# Reshaping a minibinder for DnaJ homolog subfamily A member 5

The starting design is a 94-residue helical minibinder that lays its first two helices across its target, DnaJ homolog subfamily A member 5 from Gammaproteobacteria.

Target sequence, possibly a single domain: MDYFEQLGVSRSSTTIDIKKAYRKLANKYHPDRNDSVEAKEKFQLIQQAYDVISDPKKRALYLKQNYTVITDPREVADSFWHSAFN

Starting binder: SSEMSFTDLLVLLLEVAAKELKDIADVYELIIQFQDVVAVVKEGDDKDVEKAAEELYKLVKNYPKLKRLFRELFQRMAKHNPRFGIAAKIFADN

Backbone model:
């Protein structure tokens, strides 16, 4: 699963939303709260994902390596309008 | 009637970015940083907006056309939410 899926966010999620998603998961799987092997593995996976996609430059490189480029600038522009004023 | 629409201005900005920022990763980073400015206008304080706008500015400071387009874009957005004026000021030529 890719890093966005590991944090339960979309490829279009903002840095703020990525940080919020990480905090929620990190609290859930923190070693002090969950002592299972599965929780420890999940905690390491979400930390690795966060390390890459929380930083705009690393996220941009990850997108280049793993995804096809967005091809419709009008869809991007409409998304910005909705995000800004809704 | 000689003014570009908001959507046309943003499409032009993205097309110019793709042409001038030869690496697609730089275009992705620009889009991400612009989205972050929009998000902090809605969820953060004025200092957060200034900081986010400064990060975006660093990507385009050596590209006069992109700087001018972002300034115009933020000025138009400020007509709907004045806090975008903070970002427009960052992109003023000096």
């Amino acid at each position: 699963m890719d890093y966005f899926e590991q944090l339960g966010v979309s490829r279009s999620s903002t840095t703020i939303d990525i940080k919020k998603a990480y905090r929620k998961l990190a609290n859930k799987y923190h070693p002090d709260r969950n002592d299972s092997v599965e929780a420890k593995e999940k905690f390491q996976l979400i930390q690795q994902a966060y390390d890459v996609i929380s930083d705009p430059k690393k996220r941009a490189l990850y997108l280049k390596q793993n995804y096809t480029v967005i091809t419709d600038p009008r869809e991007v522009a409409d998304s910005f309008w909705h995000s800004a004023f809704n | 009637s000689s003014e570009m629409s908001f959507t046309d201005l943003l499409v032009l900005l993205l097309e110019v970015a793709a042409k001038e920022l030869k690496d697609i990763a730089d275009v992705y980073e620009l889009i991400i940083q612009f989205q972050d400015v929009v998000a902090v206008v809605k969820e953060g304080d004025d200092k957060d907006v200034e900081k986010a706008a400064e990060e975006l500015y660093k990507l385009v400071k050596n590209y006069p056309k992109l700087k001018r387009l972002f300034r115009e874009l933020f000025q138009r957005m400020a007509k709907h939410n004045p806090r975008f004026g903070i970002a427009a000021k960052i992109f003023a030529d000096n």

Binder helix 1 follows the target helix containing P73, A77, F80 and W81. Helix 2 stretches from target K64 and P56 to T15 and A84, while later helices meet target F85.

All structures and binding effects here come from computer prediction, not from experiments. Each trial mutates the template, the best binder so far, and only a variant that improves on it is carried forward.

## Trial 1: Y28I/V40A/P64K

True or false: this variant is predicted to bind less tightly than the template?

Prediction: true, far less tightly. In the template, binder Y28 rests on target A60, L63, K64 and V69, while binder V40 and P64 make little or no contact. The variant cannot be placed reliably, leaving the cause unclear.

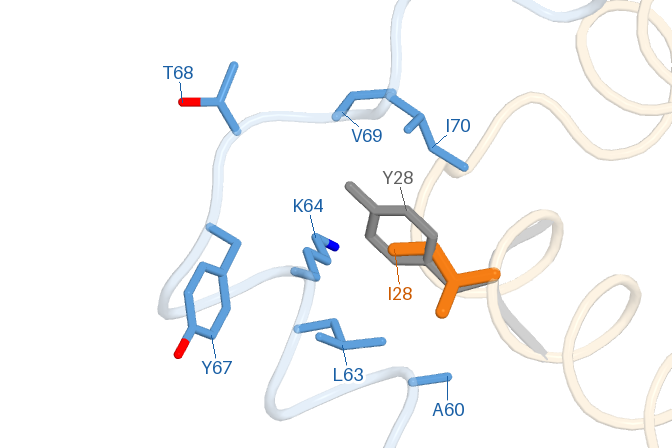
Y28I near target A60, L63, K64 and V69, with the old side chain gray, the new one orange and target residues blue. In every panel, a dashed line is a polar contact in that particular model; only those that persist from model to model count as bonds in the text.

## Trial 2: T7E/A25W/V40R

Do these mutations leave modelled binding better or worse?

Prediction: much worse, with no dependable binding arrangement. Binder T7 originally meets target R74, and binder A25 sits against target L61 and K64. Tryptophan may crowd the alanine's site, though its effect is not isolated.

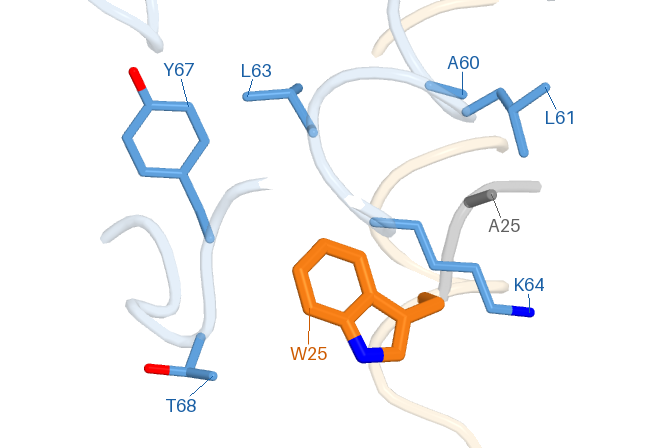
A25W beside target A60, L61 and K64.

## Trial 3: L14K/I31M/D36Y

Does this set sacrifice predicted binding strength?

Prediction: yes, heavily, and no convincing complex forms. L14K puts a charge where leucine covers nonpolar target P73 and V76, I31M alters a contact with target F80, and D36Y removes the carboxylate that hydrogen-bonds to target T15. Any could contribute.

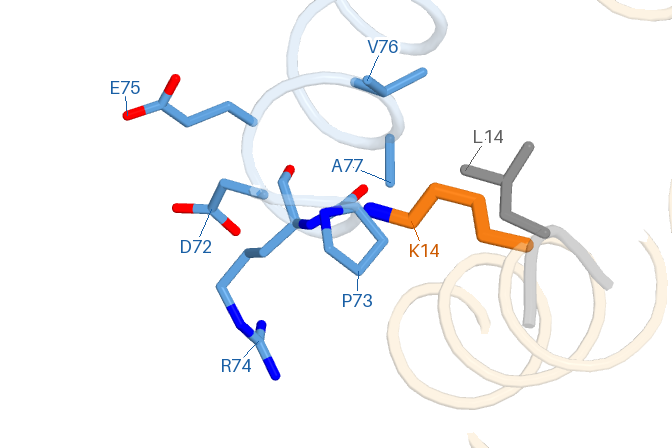
L14K near target P73 and V76.

## Trial 4: A39V/E43V/N81R

True or false: these mutations loosen computed binding?

Prediction: true. Binder V39 adds contact with target I16, and binder R81 hydrogen-bonds to the backbone of target A84. However, E43V gives up a salt bridge to target K20, which may outweigh those gains.

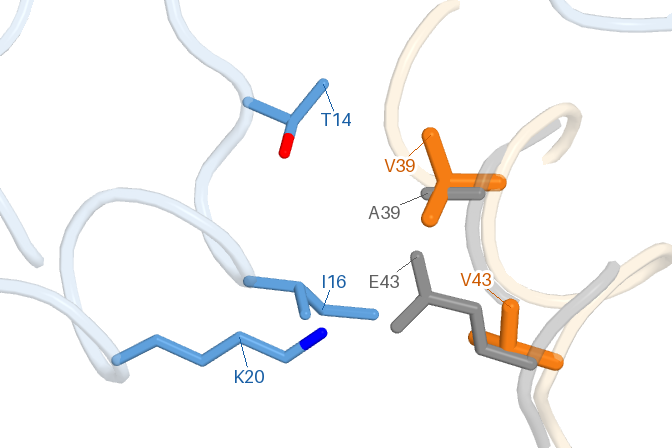
A39V and E43V with target T14, I16 and K20.

## Trial 5: L10F/Y28Q/Q33W

Is this variant expected to bind better or worse than the template?

Prediction: worse. L10F adds target V76 and Q33W stays on target P56, but Y28Q loses target K64 and V69. Polar glutamine may be a poor cover for that largely nonpolar patch.

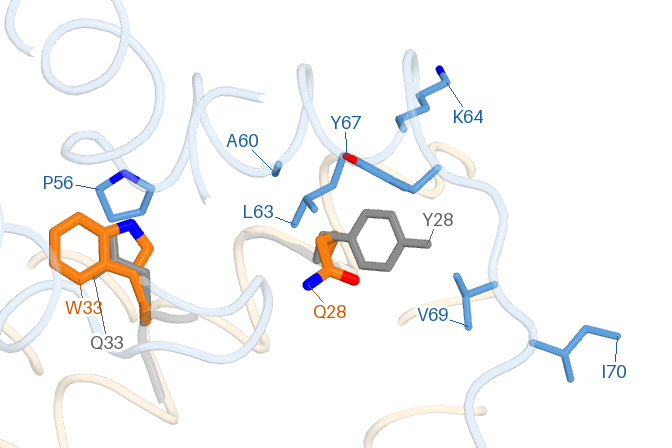
Y28Q and Q33W with target P56, A60, L63, K64 and V69.

## Trial 6: I32S/Q33M/N81M

Do these mutations cost predicted strength?

Prediction: yes, a great deal. Binder I32 nestles against target P56, R59 and A60, which the small, polar serine hardly reaches, a plausible cause. Q33M retains target P56, while binder H80 and F84 lose target W81 and F85, respectively.

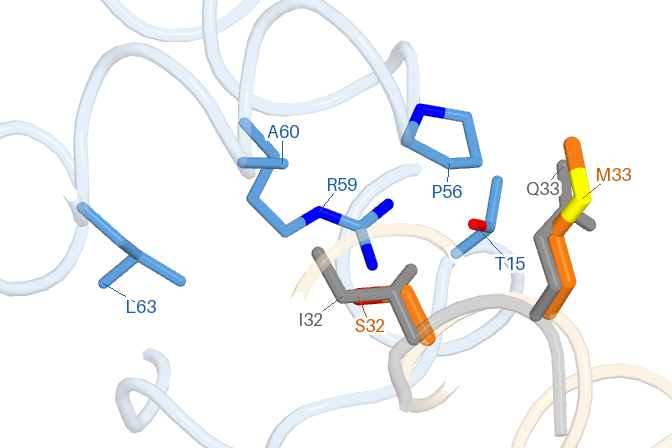
I32S and Q33M near target P56, R59 and A60.

## Trial 7: E29K/I32F/Q35S

True or false: the modelled grip weakens with this set?

Prediction: true, drastically. Without a trustworthy complex, explanations are guesses: E29K brings positive charge near target K57, I32F may overfill the site at target P56, and Q35S shortens a side chain touching target F80.

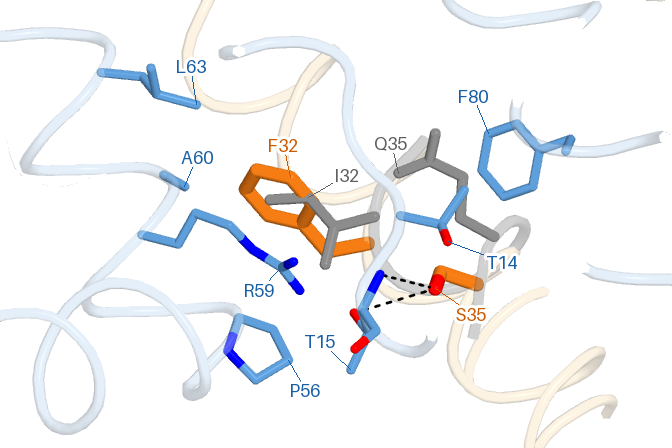
I32F and Q35S with target P56, R59, A60 and F80.

## Trial 8: I24F/A25V/A39K

Better or worse: where does this set leave predicted binding?

Prediction: far worse. I24F gains target V69 and T71, A25V loses target K64, and A39K keeps target T14. Binder D26 pairs with target K57, but the salt bridges to target K64 and K20 break, suggesting that the added bulk disturbs helix 2's fit.

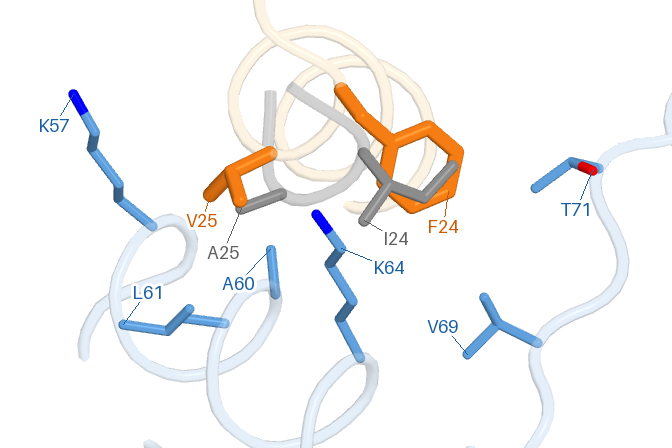
A25V and I24F near target L61, K64, V69 and T71.

## Trial 9: A18R/Y28I/Q35H

Does this combination sacrifice computed binding strength?

Prediction: no, strength improves, and this becomes the template. A18R reaches target P73, where alanine makes no lasting contact. Q35H keeps target F80 and adds T14, while Y28I holds target A60, K64 and V69. The added reach may explain the gain. Y28I also appears in trial 1, so a losing set need not condemn each member.

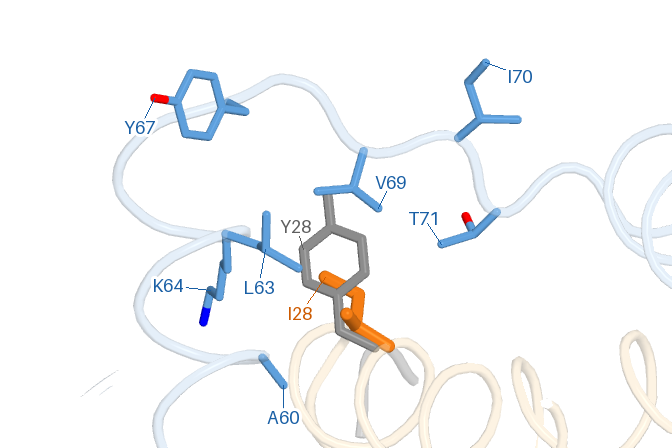
Y28I with target A60, K64 and V69.

## Trial 10: S5T/L14I/M77L

True or false: this variant is predicted to bind less tightly than the template?

Prediction: false; it binds more tightly and takes over as template. L14I keeps target P73 and V76, M77L keeps target F85, and S5T stays off the interface, so their own contacts do not explain it. A subtle shift may help, as binder H35 gains target S83 and A84 and binder V38 gains target F85.

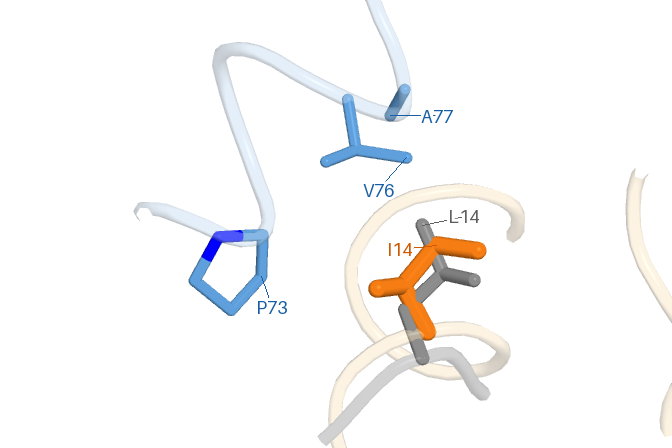
L14I beside target P73, V76 and A77.

## Trial 11: K19R/I24E/F70L

Do these mutations make modelled binding better or worse?

Prediction: worse. Only I24E contacts the target, exchanging packing against its K64 for a hydrogen bond to its T71. Binder I31 also loses target F80. Lost nonpolar contact may matter, as may effects of F70L within the binder.

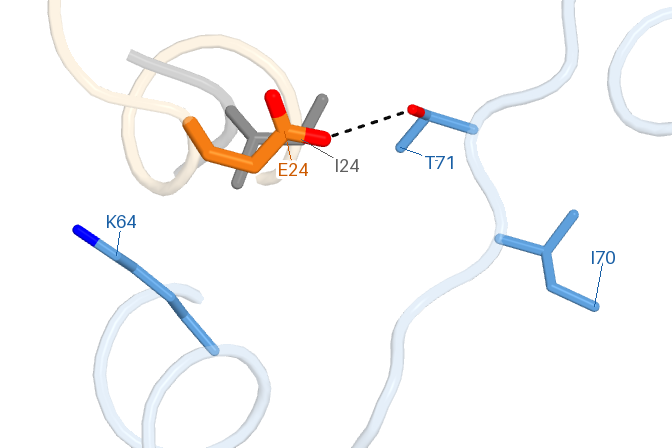
I24E near target K64, I70 and T71.

## Trial 12: F6L/V40A/R83H

Is predicted strength sacrificed here?

Prediction: yes. F6L retains target W81 but loses F85, and V40A lets go of target I16, while R83H remains off the interface. The smaller side chains probably cover less hydrophobic surface.

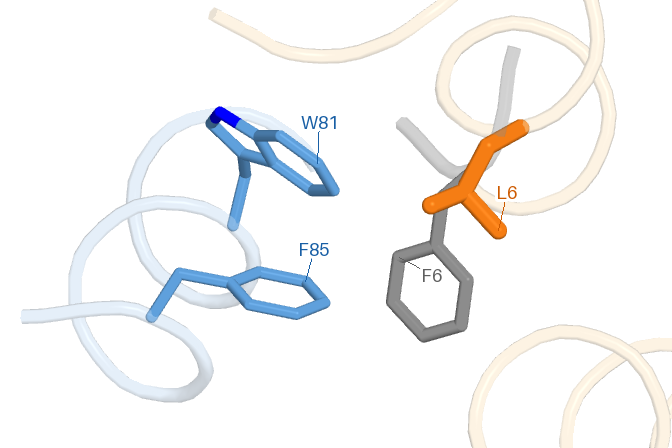
F6L with target W81 and F85.

## Trial 13: R18Q/I31L/V40A

True or false: this set lowers computed affinity?

Prediction: true. R18Q leaves target P73 for I70, I31L only grazes target F80, and V40A again loses target I16. A new hydrogen bond to the backbone of target I70 apparently cannot compensate.

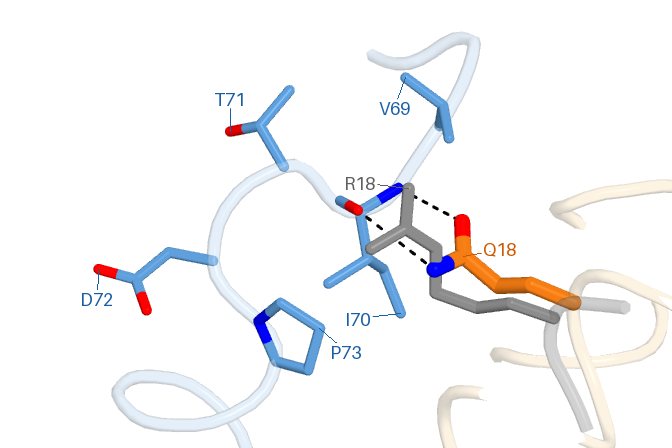
R18Q near target I70, T71 and P73.

## Trial 14: T7N/D23E/I31F

Is expected binding better or worse with these mutations?

Prediction: neither; it looks about equal, and the template stays. I31F maintains contact with target F80, and T7N remains peripheral. D23E loses the salt bridge to target K64, suggesting that this pairing is dispensable.

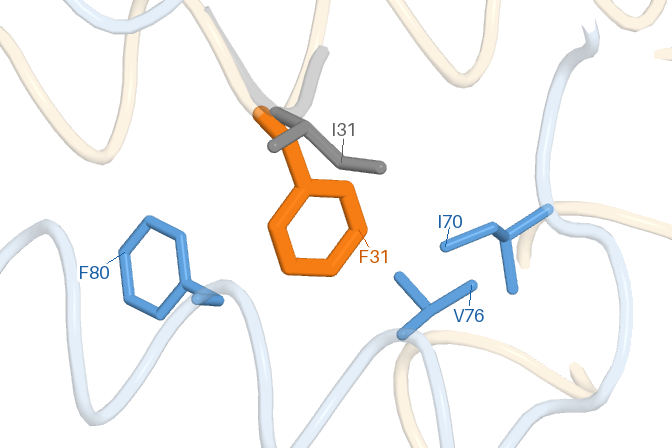
I31F with target I70, V76 and F80.

## Trial 15: E15D/R18H/D23N

Does this variant give up predicted strength?

Prediction: yes. E15D and R18H both keep target P73, and the histidine hydrogen-bonds to the backbone of target T71. D23N drops the bridge to target K64, but given trial 14, the packing that binder H35 and V38 lose on target S83 to F85 may matter more.

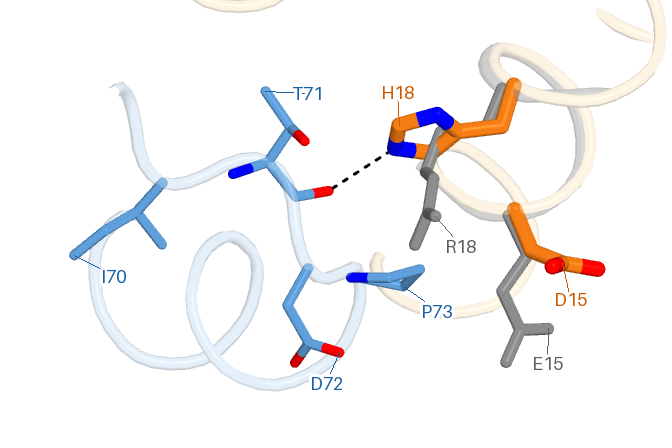
R18H and E15D near target T71 and P73.

## Trial 16: V11T/H35K/V38I

True or false: modelled binding is looser with this set?

Prediction: false; it is roughly equal, so the template is unchanged. V11T loses target A77, H35K keeps target F80 and hydrogen-bonds to S83, and V38I swaps target A84 for F80 while holding F85. Gains and losses seem to balance.

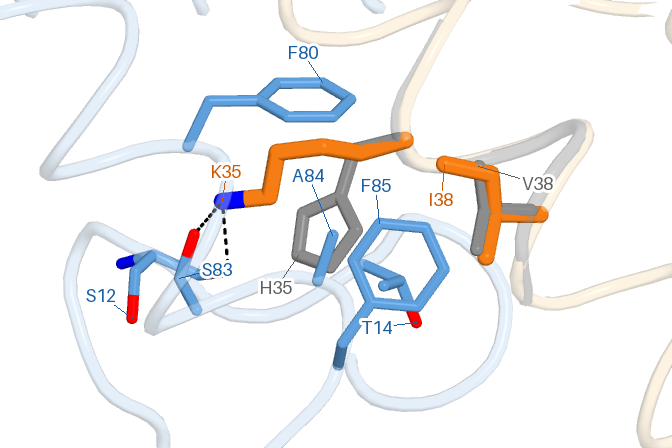
H35K and V38I with target S12, F80, S83 and F85.

## Trial 17: L10Y/D36E/V38I

Does this combination leave computed binding better or worse?

Prediction: worse, even though L10Y adds target P73 and V76 and D36E gains a salt bridge to target R59. Binder F6 and I38 lack contact with target F85, and binder I14 and E15 lose target V76 and P73, respectively. The bulky tyrosine may displace its neighbours.

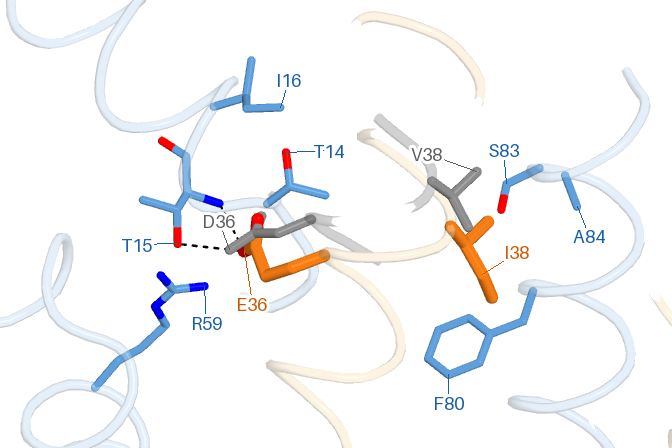
D36E and V38I near target T15, R59, F80 and A84.

## Trial 18: E29D/V38I/E43D

Do these mutations sacrifice predicted strength?

Prediction: yes, severely. E29D keeps target P56 and K57, but V38I loses target F85, binder H35 rearranges its contacts, and E43D breaks the salt bridge to target K20. Aspartate has glutamate's charge but may lack the reach.

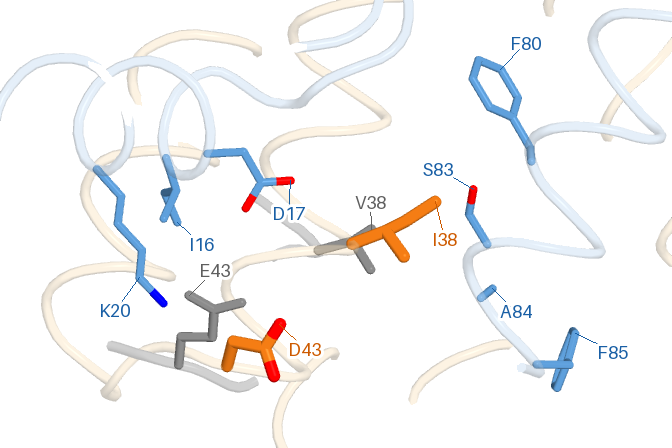
V38I and E43D with target K20, S83, A84 and F85.

## Trial 19: L10V/I24Y/I32T

True or false: this variant is expected to hold the target less tightly?

Prediction: true, by a wide margin, and its placement is uncertain. L10V shortens the side chain on target A77 and F80, I24Y adds bulk at target K64, and I32T brings polarity to target P56 and A60. Their effects cannot be separated.

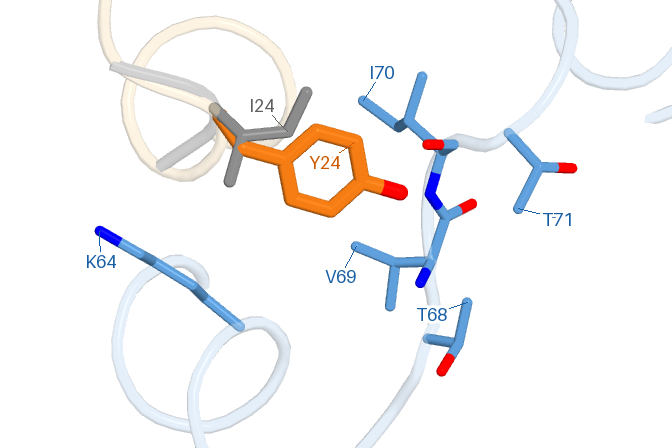
I24Y near target K64, V69 and T71.

## The resulting design

The best design comes from trial 10 and carries S5T/L14I/A18R/Y28I/Q35H/M77L. It is predicted to bind far better than the starting design, with a confidently modelled interface.

Final binder: SSEMTFTDLLVLLIEVARKELKDIADVIELIIQFHDVVAVVKEGDDKDVEKAAEELYKLVKNYPKLKRLFRELFQRLAKHNPRFGIAAKIFADN

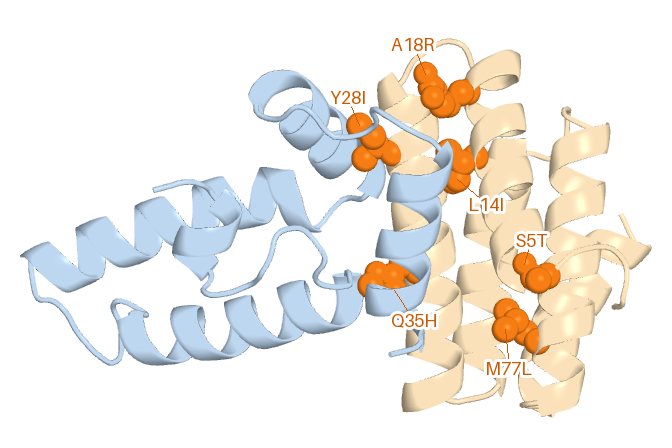
The whole final complex, with the target pale blue, the binder pale orange and side chains that differ from the start as orange spheres.

## What this target wants from a binder

Because mutations always come in groups, preferences at single positions are inferences. On binder helix 1, the predictions favor phenylalanine at 6 for target W81 and F85, and aliphatic side chains at 10, 11 and 14 for the face from target P73 to F80. Leucine seems the best size at 10, and a long arginine at 18 extends the contact with target P73.

On binder helix 2, they favor isoleucine at 24, 28 and 32, covering the surface from target P56 to V69. Target F80 accepts isoleucine or phenylalanine at binder position 31, and histidine or lysine at 35. Binder V38 and L77 cover target F85, and binder V40 meets target I16. The favored polar anchors are binder D36, hydrogen-bonded to target T15, and binder E43, paired with target K20.

The predictions argue against replacing binder I32, shortening E43, shrinking V40, placing a charge at 14 or adding bulk at 10, 24 or 25. Above all, they favor preserving the existing hydrophobic fit, since a new hydrogen bond or salt bridge often fails to make up for lost packing.